This handout looks at a minibinder against colanic acid biosynthesis acetyltransferase WcaF from Zunongwangia.

Target sequence: MKIASSNTNFNSRVRLEGFNPSKGLSRGASKFKEISWYIIKVVFFLSAIPYPTNFKIFLLRLFGAEVGKNITLKPRVNIHFPWKLKIGNNVWIGEESFLLNFEELTIGNNVCVSQRVFLCGGNHNFKDPTMPYRNGPISLRDGCWVGACCFIGPGVCVGEDTVLTVGSIVTSSVGPNLVYRKGNSDLMRVRWI
Starting binder, the first parent sequence: HDDDDRSDADDSEEEEVIKILLRAILKAFRRGGGSSGSLFQDVLSALSDNPKLRQAFLRALKE

Structures and effects alike are computed, not measured: each effect comes from comparing how a structure prediction model rates the interface before and after a change.

May I ask you to tell me whether the E63Q variant binds the target less or more avidly than the parent sequence?

Prediction: Equally avidly, or nearly so. Residue 63 ends the binder, in the loop after helix 3. Glu63 forms a salt bridge with the target's Arg61 and also rests against its Lys69. Gln63 loses the charge and the Lys69 contact but hydrogen-bonds to Arg61 and still lies against it. Probably a polar side chain is enough here. The parent sequence stays as it is.

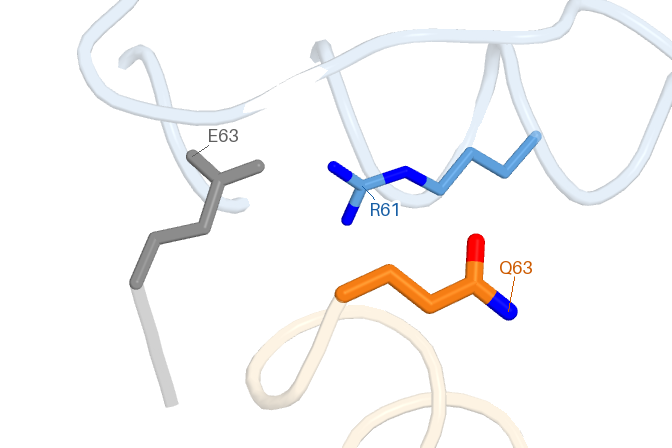
E63Q beside the target's Arg61, with the old side chain in gray, the new one in orange and the target in blue. Each close-up shows one of several predicted models, with close polar atoms joined by dashes; the text goes by what most predictions agree on, which may be fewer bonds.

After E15M+K19N, does the binder bind the target more or less avidly?

Prediction: Less avidly, it seems. Both residues sit on helix 1, and both originally lie against the target's Phe32. Met15 keeps that contact, while Asn19 only grazes the ring. Asn is shorter than Lys, so it may cover Phe32 less well, but the changes come together and neither can be blamed alone. The parent sequence is kept.

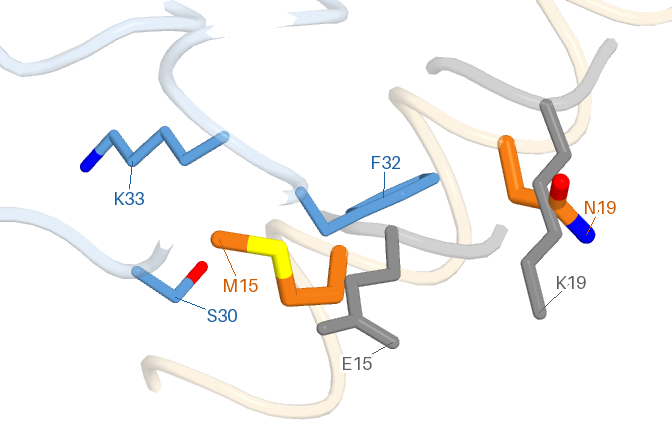
E15M+K19N on helix 1, near the target's Ser30, Phe32 and Lys33.

Is it true that E14A+L22M would leave binding to the target unaffected?

Prediction: No, binding would rise. On helix 1, Glu14 has a salt bridge with the target's Lys33, which Ala14 gives up. Leu22 touches the target's Phe32, Ser36, Ile39 and Ile40; Met22 keeps all but Phe32. The binder's Ile25 also loses its hold on the target's Phe44. On paper these are losses, so the contacts don't explain the gain, nor show which change brings it. Both changes are carried forward into a new parent sequence.

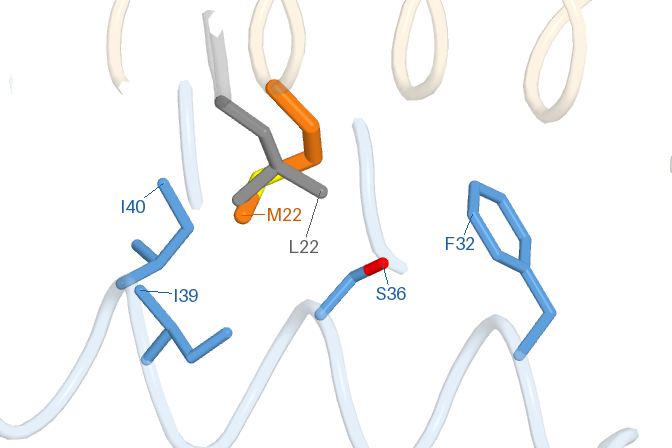
L22M on helix 1, facing the target's Phe32, Ser36, Ile39 and Ile40.

Does S36L+L61M reduce binding to the target?

Prediction: Yes, it reduces it. Ser36, on helix 2, touches the target's Ile49, whereas Leu36 meets its Phe55. On helix 3, Leu61 lies against the target's Asn54, and Met61 moves to its Phe58. The whole binder shifts, and helix 2 pays for it: Phe40 loses the target's Tyr51 and Pro52, and Val43 loses its Phe55. Those lost hydrophobic contacts probably outweigh the new ones, though the pair leaves the culprit open. The parent sequence stands.

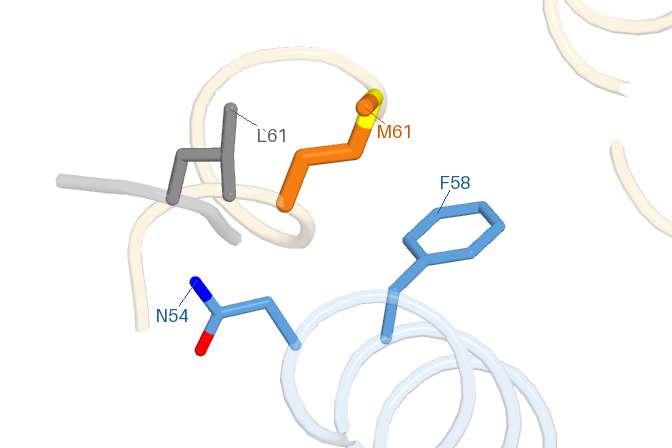
L61M on helix 3, near the target's Asn54 and Phe58.

How would you describe the impact of F40Y+V43L on binding?

Prediction: Negative, most likely. Both positions are on helix 2. Phe40 covers the target's Tyr51, Pro52 and Phe55, and Val43 also touches Phe55. After the change, neither Tyr40 nor Leu43 holds a steady contact. The binder's Leu39 gains the target's Val43 and Phe44, which seems too little to make up for the lost cover. Which change loosens the helix is unclear, and the parent sequence is retained.

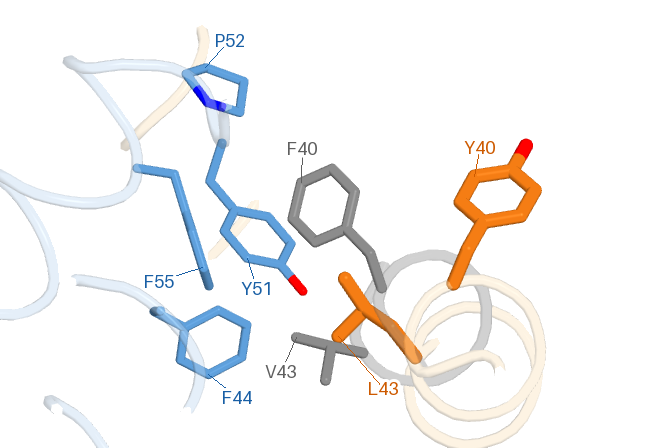
F40Y+V43L on helix 2, near the target's Phe44, Tyr51, Pro52 and Phe55.

Does F40Y+L47I improve complementarity at the interface with the target?

Prediction: No, binding is essentially unchanged. This time Tyr40 keeps all three of Phe40's contacts, with the target's Tyr51, Pro52 and Phe55, so Tyr is not bound to lose them. Further along helix 2, Leu47 only skims the target's Phe55 and Phe58, while Ile47 settles against Phe58. Elsewhere the binder's Ile18 gains Lys33 and its Leu44 gains Phe55, but its Leu21 loses Ile40. Gains and losses may roughly cancel. The parent sequence does not change.

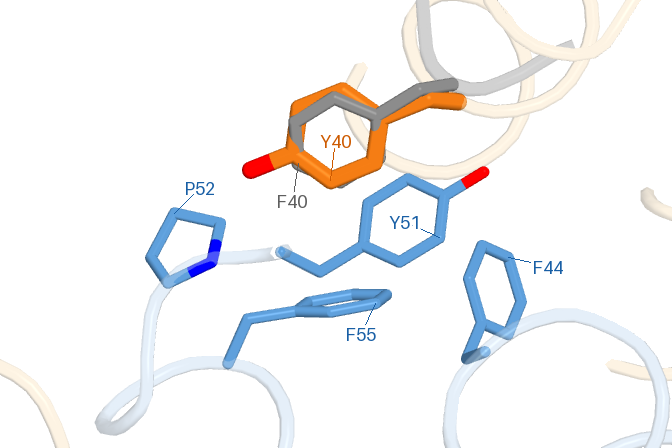
F40Y on helix 2, near the target's Phe44, Tyr51, Pro52 and Phe55.

May I ask you to tell me whether the D11E+L21M variant binds the target less or more avidly than the parent sequence?

Prediction: Less avidly. Both residues are on helix 1. Asp11 has no steady contact, and Glu11, equally negative, merely brushes the target's Lys33. Leu21 lies against the target's Ile40, while Met21 turns to its Leu59 and Leu62. The binder's Arg6 even gains a hydrogen bond to the backbone of the target's Arg61. The contact list looks no poorer, so it does not explain the drop. The parent sequence remains.

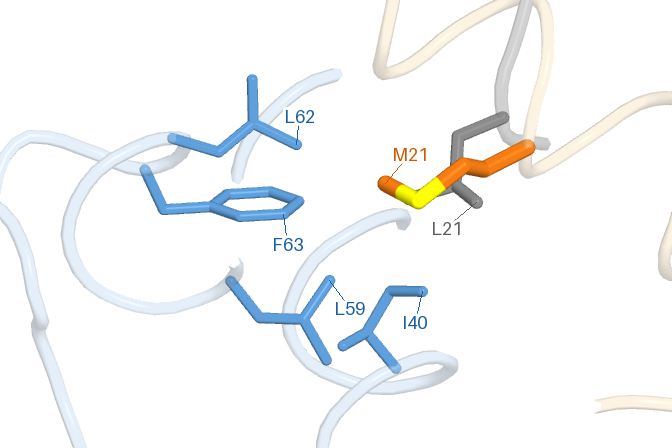
L21M on helix 1, near the target's Ile40, Leu59, Leu62 and Phe63.

After I18V, does the binder bind the target more or less avidly?

Prediction: Less avidly, it seems. Ile18, on helix 1, nestles among the target's Phe32, Leu62 and Phe63. Val18 touches the same three, and the binder's Leu53 gains the target's Phe58. Val is slightly smaller than Ile, so it probably fills this greasy spot less fully. As a single change, this one can be read directly. The parent sequence keeps its Ile.

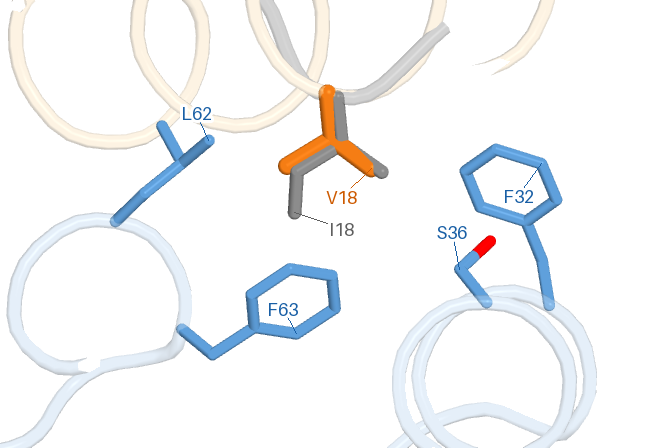
I18V on helix 1, near the target's Phe32, Ser36, Leu62 and Phe63.

Is it true that I25E+L61E would leave binding to the target unaffected?

Prediction: No, binding would drop, and by a large margin. Ile25, on helix 1, lightly touches the target's Ile40 and Phe44; Leu61, on helix 3, lies against its Asn54. With Glu at both places, the model no longer places the binder with confidence, so the new contacts can't be read. Negative charge beside hydrophobic residues is a likely cost, though the two positions are not separated. The parent sequence is unchanged.

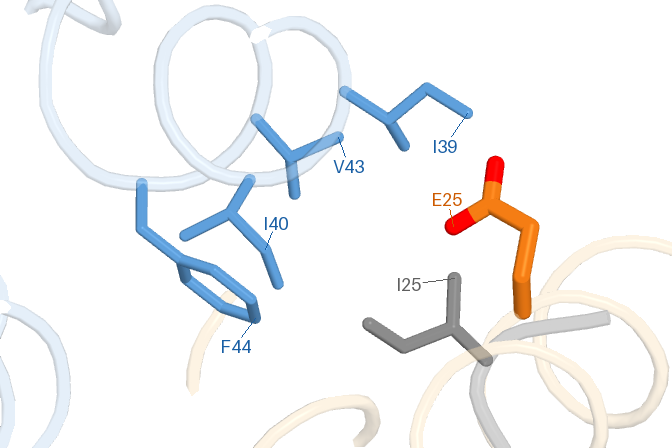
I25E on helix 1, near the target's Ile39, Ile40, Val43 and Phe44.

Does D11E+I18Y reduce binding to the target?

Prediction: Yes, it reduces it greatly. Asp11 starts without a steady contact, and Ile18 lies among the target's Phe32, Leu62 and Phe63. The variant has no trustworthy placement, so its own contacts say nothing. Tyr is much larger than Ile and carries a polar hydroxyl, which may not suit that hydrophobic spot, but D11E comes with it. The parent sequence holds.

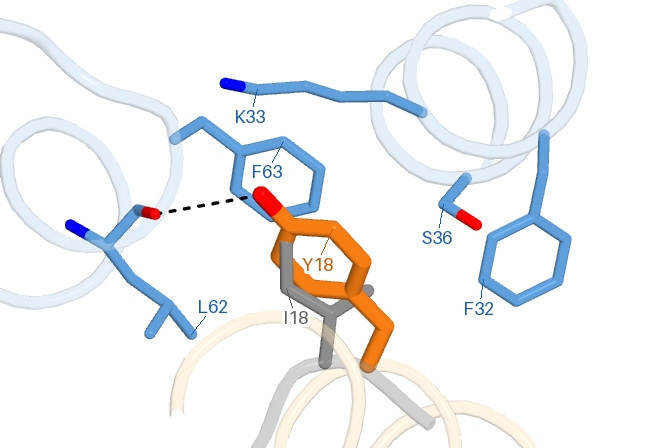
I18Y on helix 1, near the target's Phe32, Lys33, Ser36, Leu62 and Phe63.

How would you describe the impact of S36L+A60L on binding?

Prediction: Positive, most likely. On helix 2, Ser36 gives up its contact with the target's Ile49, and Leu36 finds no steady replacement. On helix 3, Ala60 touches the target's Phe58; Leu60 reaches Phe58, Arg61 and Leu62, and the backbone hydrogen bond to Arg61 survives. The binder's Leu21 loses the target's Ile40. The wider hydrophobic cover from Leu60 may well help, though the pair is not split. Both changes enter the parent sequence.

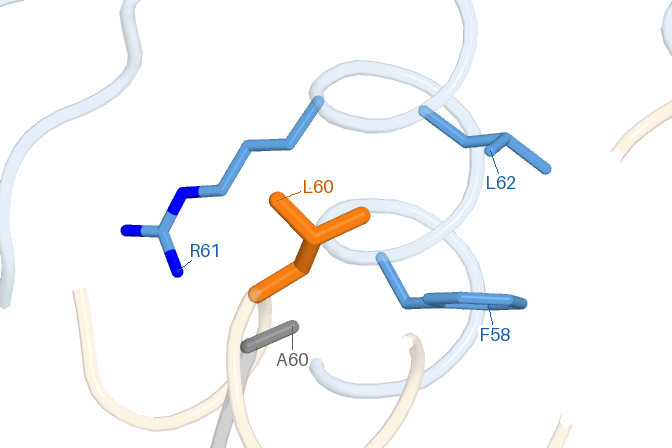
A60L on helix 3, near the target's Phe58, Arg61 and Leu62.

Does L47I improve complementarity at the interface with the target?

Prediction: Yes, binding improves. In the current parent sequence, Leu47 on helix 2 rests against the target's Phe55 and Phe58, and Ile47 touches both only lightly. The contacts therefore don't account for the gain. Leu and Ile are equal in size and differ in branching, so a subtle matter of shape is possible. L47I joins the parent sequence.

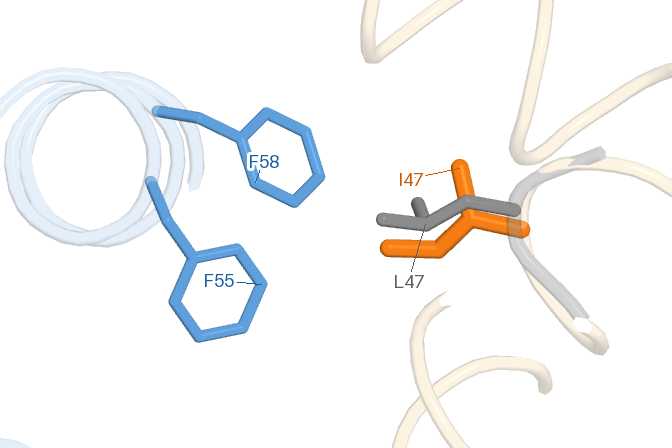
L47I on helix 2, near the target's Phe55 and Phe58.

May I ask you to tell me whether the E15M+F40V variant binds the target less or more avidly than the parent sequence?

Prediction: Far less avidly. On helix 1, Glu15 now hydrogen-bonds to the target's Ser30; Met15 swaps that for contact with its Phe32 and Lys33. On helix 2, Phe40 covers the target's Tyr51, Pro52 and Phe55, but Val40 keeps only Tyr51. The binder's Leu21 regains Ile40. Losing the broad aromatic ring is a plausible cause, with E15M a possible contributor. The parent sequence stays put.

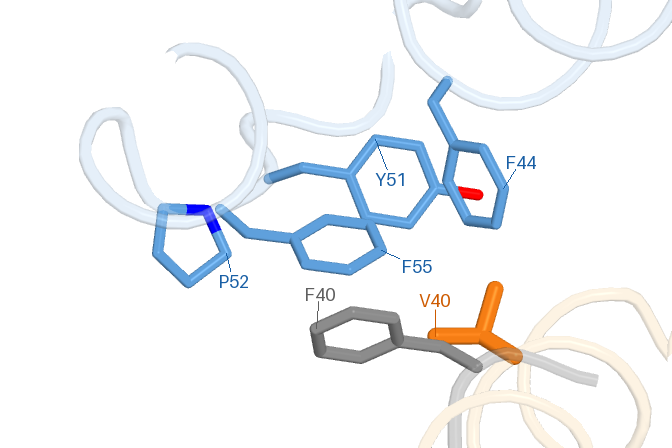
F40V on helix 2, near the target's Phe44, Tyr51, Pro52 and Phe55.

After A56L, does the binder bind the target more or less avidly?

Prediction: Far less avidly, it seems. Ala56, on helix 3, just grazes the target's Phe58, and Leu56 just grazes its Leu62. The binder's Phe57 gains the target's Phe55. So small a shift in contacts does not explain so large a drop; the extra bulk may simply be unwelcome here. The parent sequence keeps Ala56.

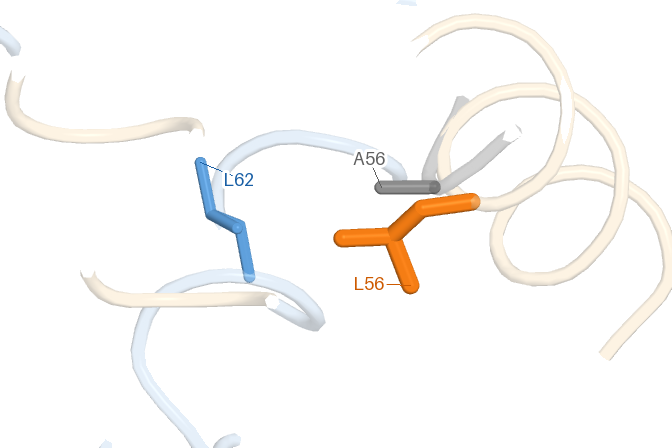
A56L on helix 3, near the target's Leu62.

Is it true that I18F+L21M would leave binding to the target unaffected?

Prediction: No, binding would drop sharply. On helix 1, Ile18 holds the target's Phe32, Leu62 and Phe63, while Leu21 lightly meets its Ile40, Leu59 and Leu62. The variant cannot be placed reliably. Phe is hydrophobic but much bulkier than Ile, so size may be the trouble, though L21M shares the blame. The parent sequence is not replaced.

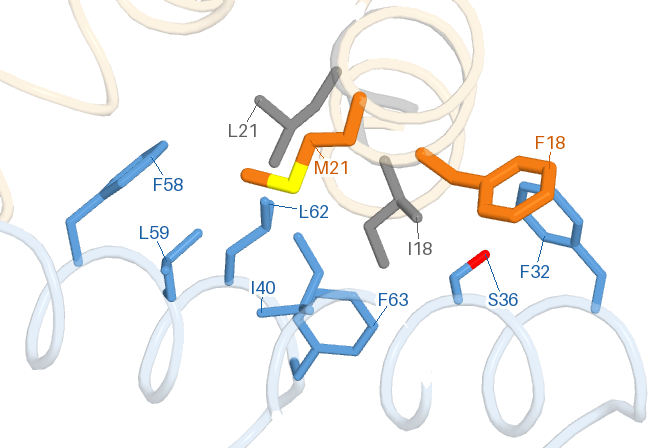
I18F+L21M on helix 1, near the target's Phe32, Ser36, Ile40, Phe58, Leu59, Leu62 and Phe63.

The best design overall is thus the starting binder with E14A+L22M+S36L+L47I+A60L, predicted to bind far better than the start.

Final binder: HDDDDRSDADDSEAEEVIKILMRAILKAFRRGGGSLGSLFQDVLSAISDNPKLRQAFLRLLKE

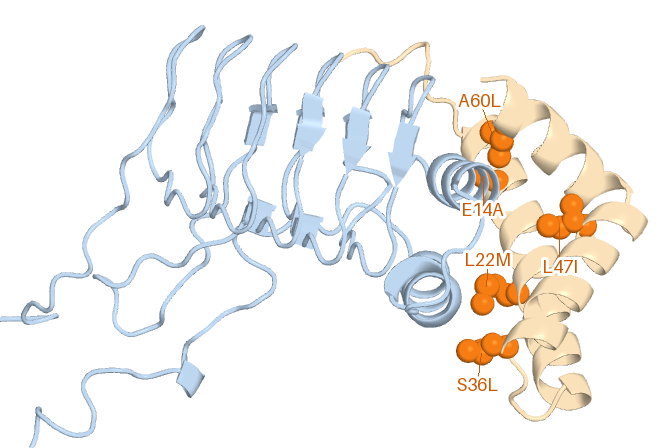
The whole final complex, with the target in pale blue, the binder in pale orange and the side chains that differ from the start as orange spheres.

What does this target want from a binder? The predictions favor a mostly hydrophobic face, matched closely in size. Position 18 is the clearest case: Ile suits the target's Phe32, Leu62 and Phe63, the smaller Val is worse, and the variants with Tyr or Phe fare much worse, though each of those has a partner change. Position 40 favors an aromatic ring over the target's Tyr51, Pro52 and Phe55; Tyr holds its own in one pair but not in another, and the pair with Val does badly.

On helix 3, keep position 56 small, and favor Leu at 60, where it can cover the target's Phe58, Arg61 and Leu62. Leu also looks the safer choice at 61. Ile is favored at 47, and Met at 22 is supported only alongside E14A. Near the target's Arg61, position 63 accepts Glu or Gln.

Avoid placing acidic residues at 25 and 61 together, and be wary of Met at 15 or 21, since every pair containing either one loses. Finally, don't judge a change by its contacts alone: E14A+L22M and L47I are both predicted to help while their contacts thin out.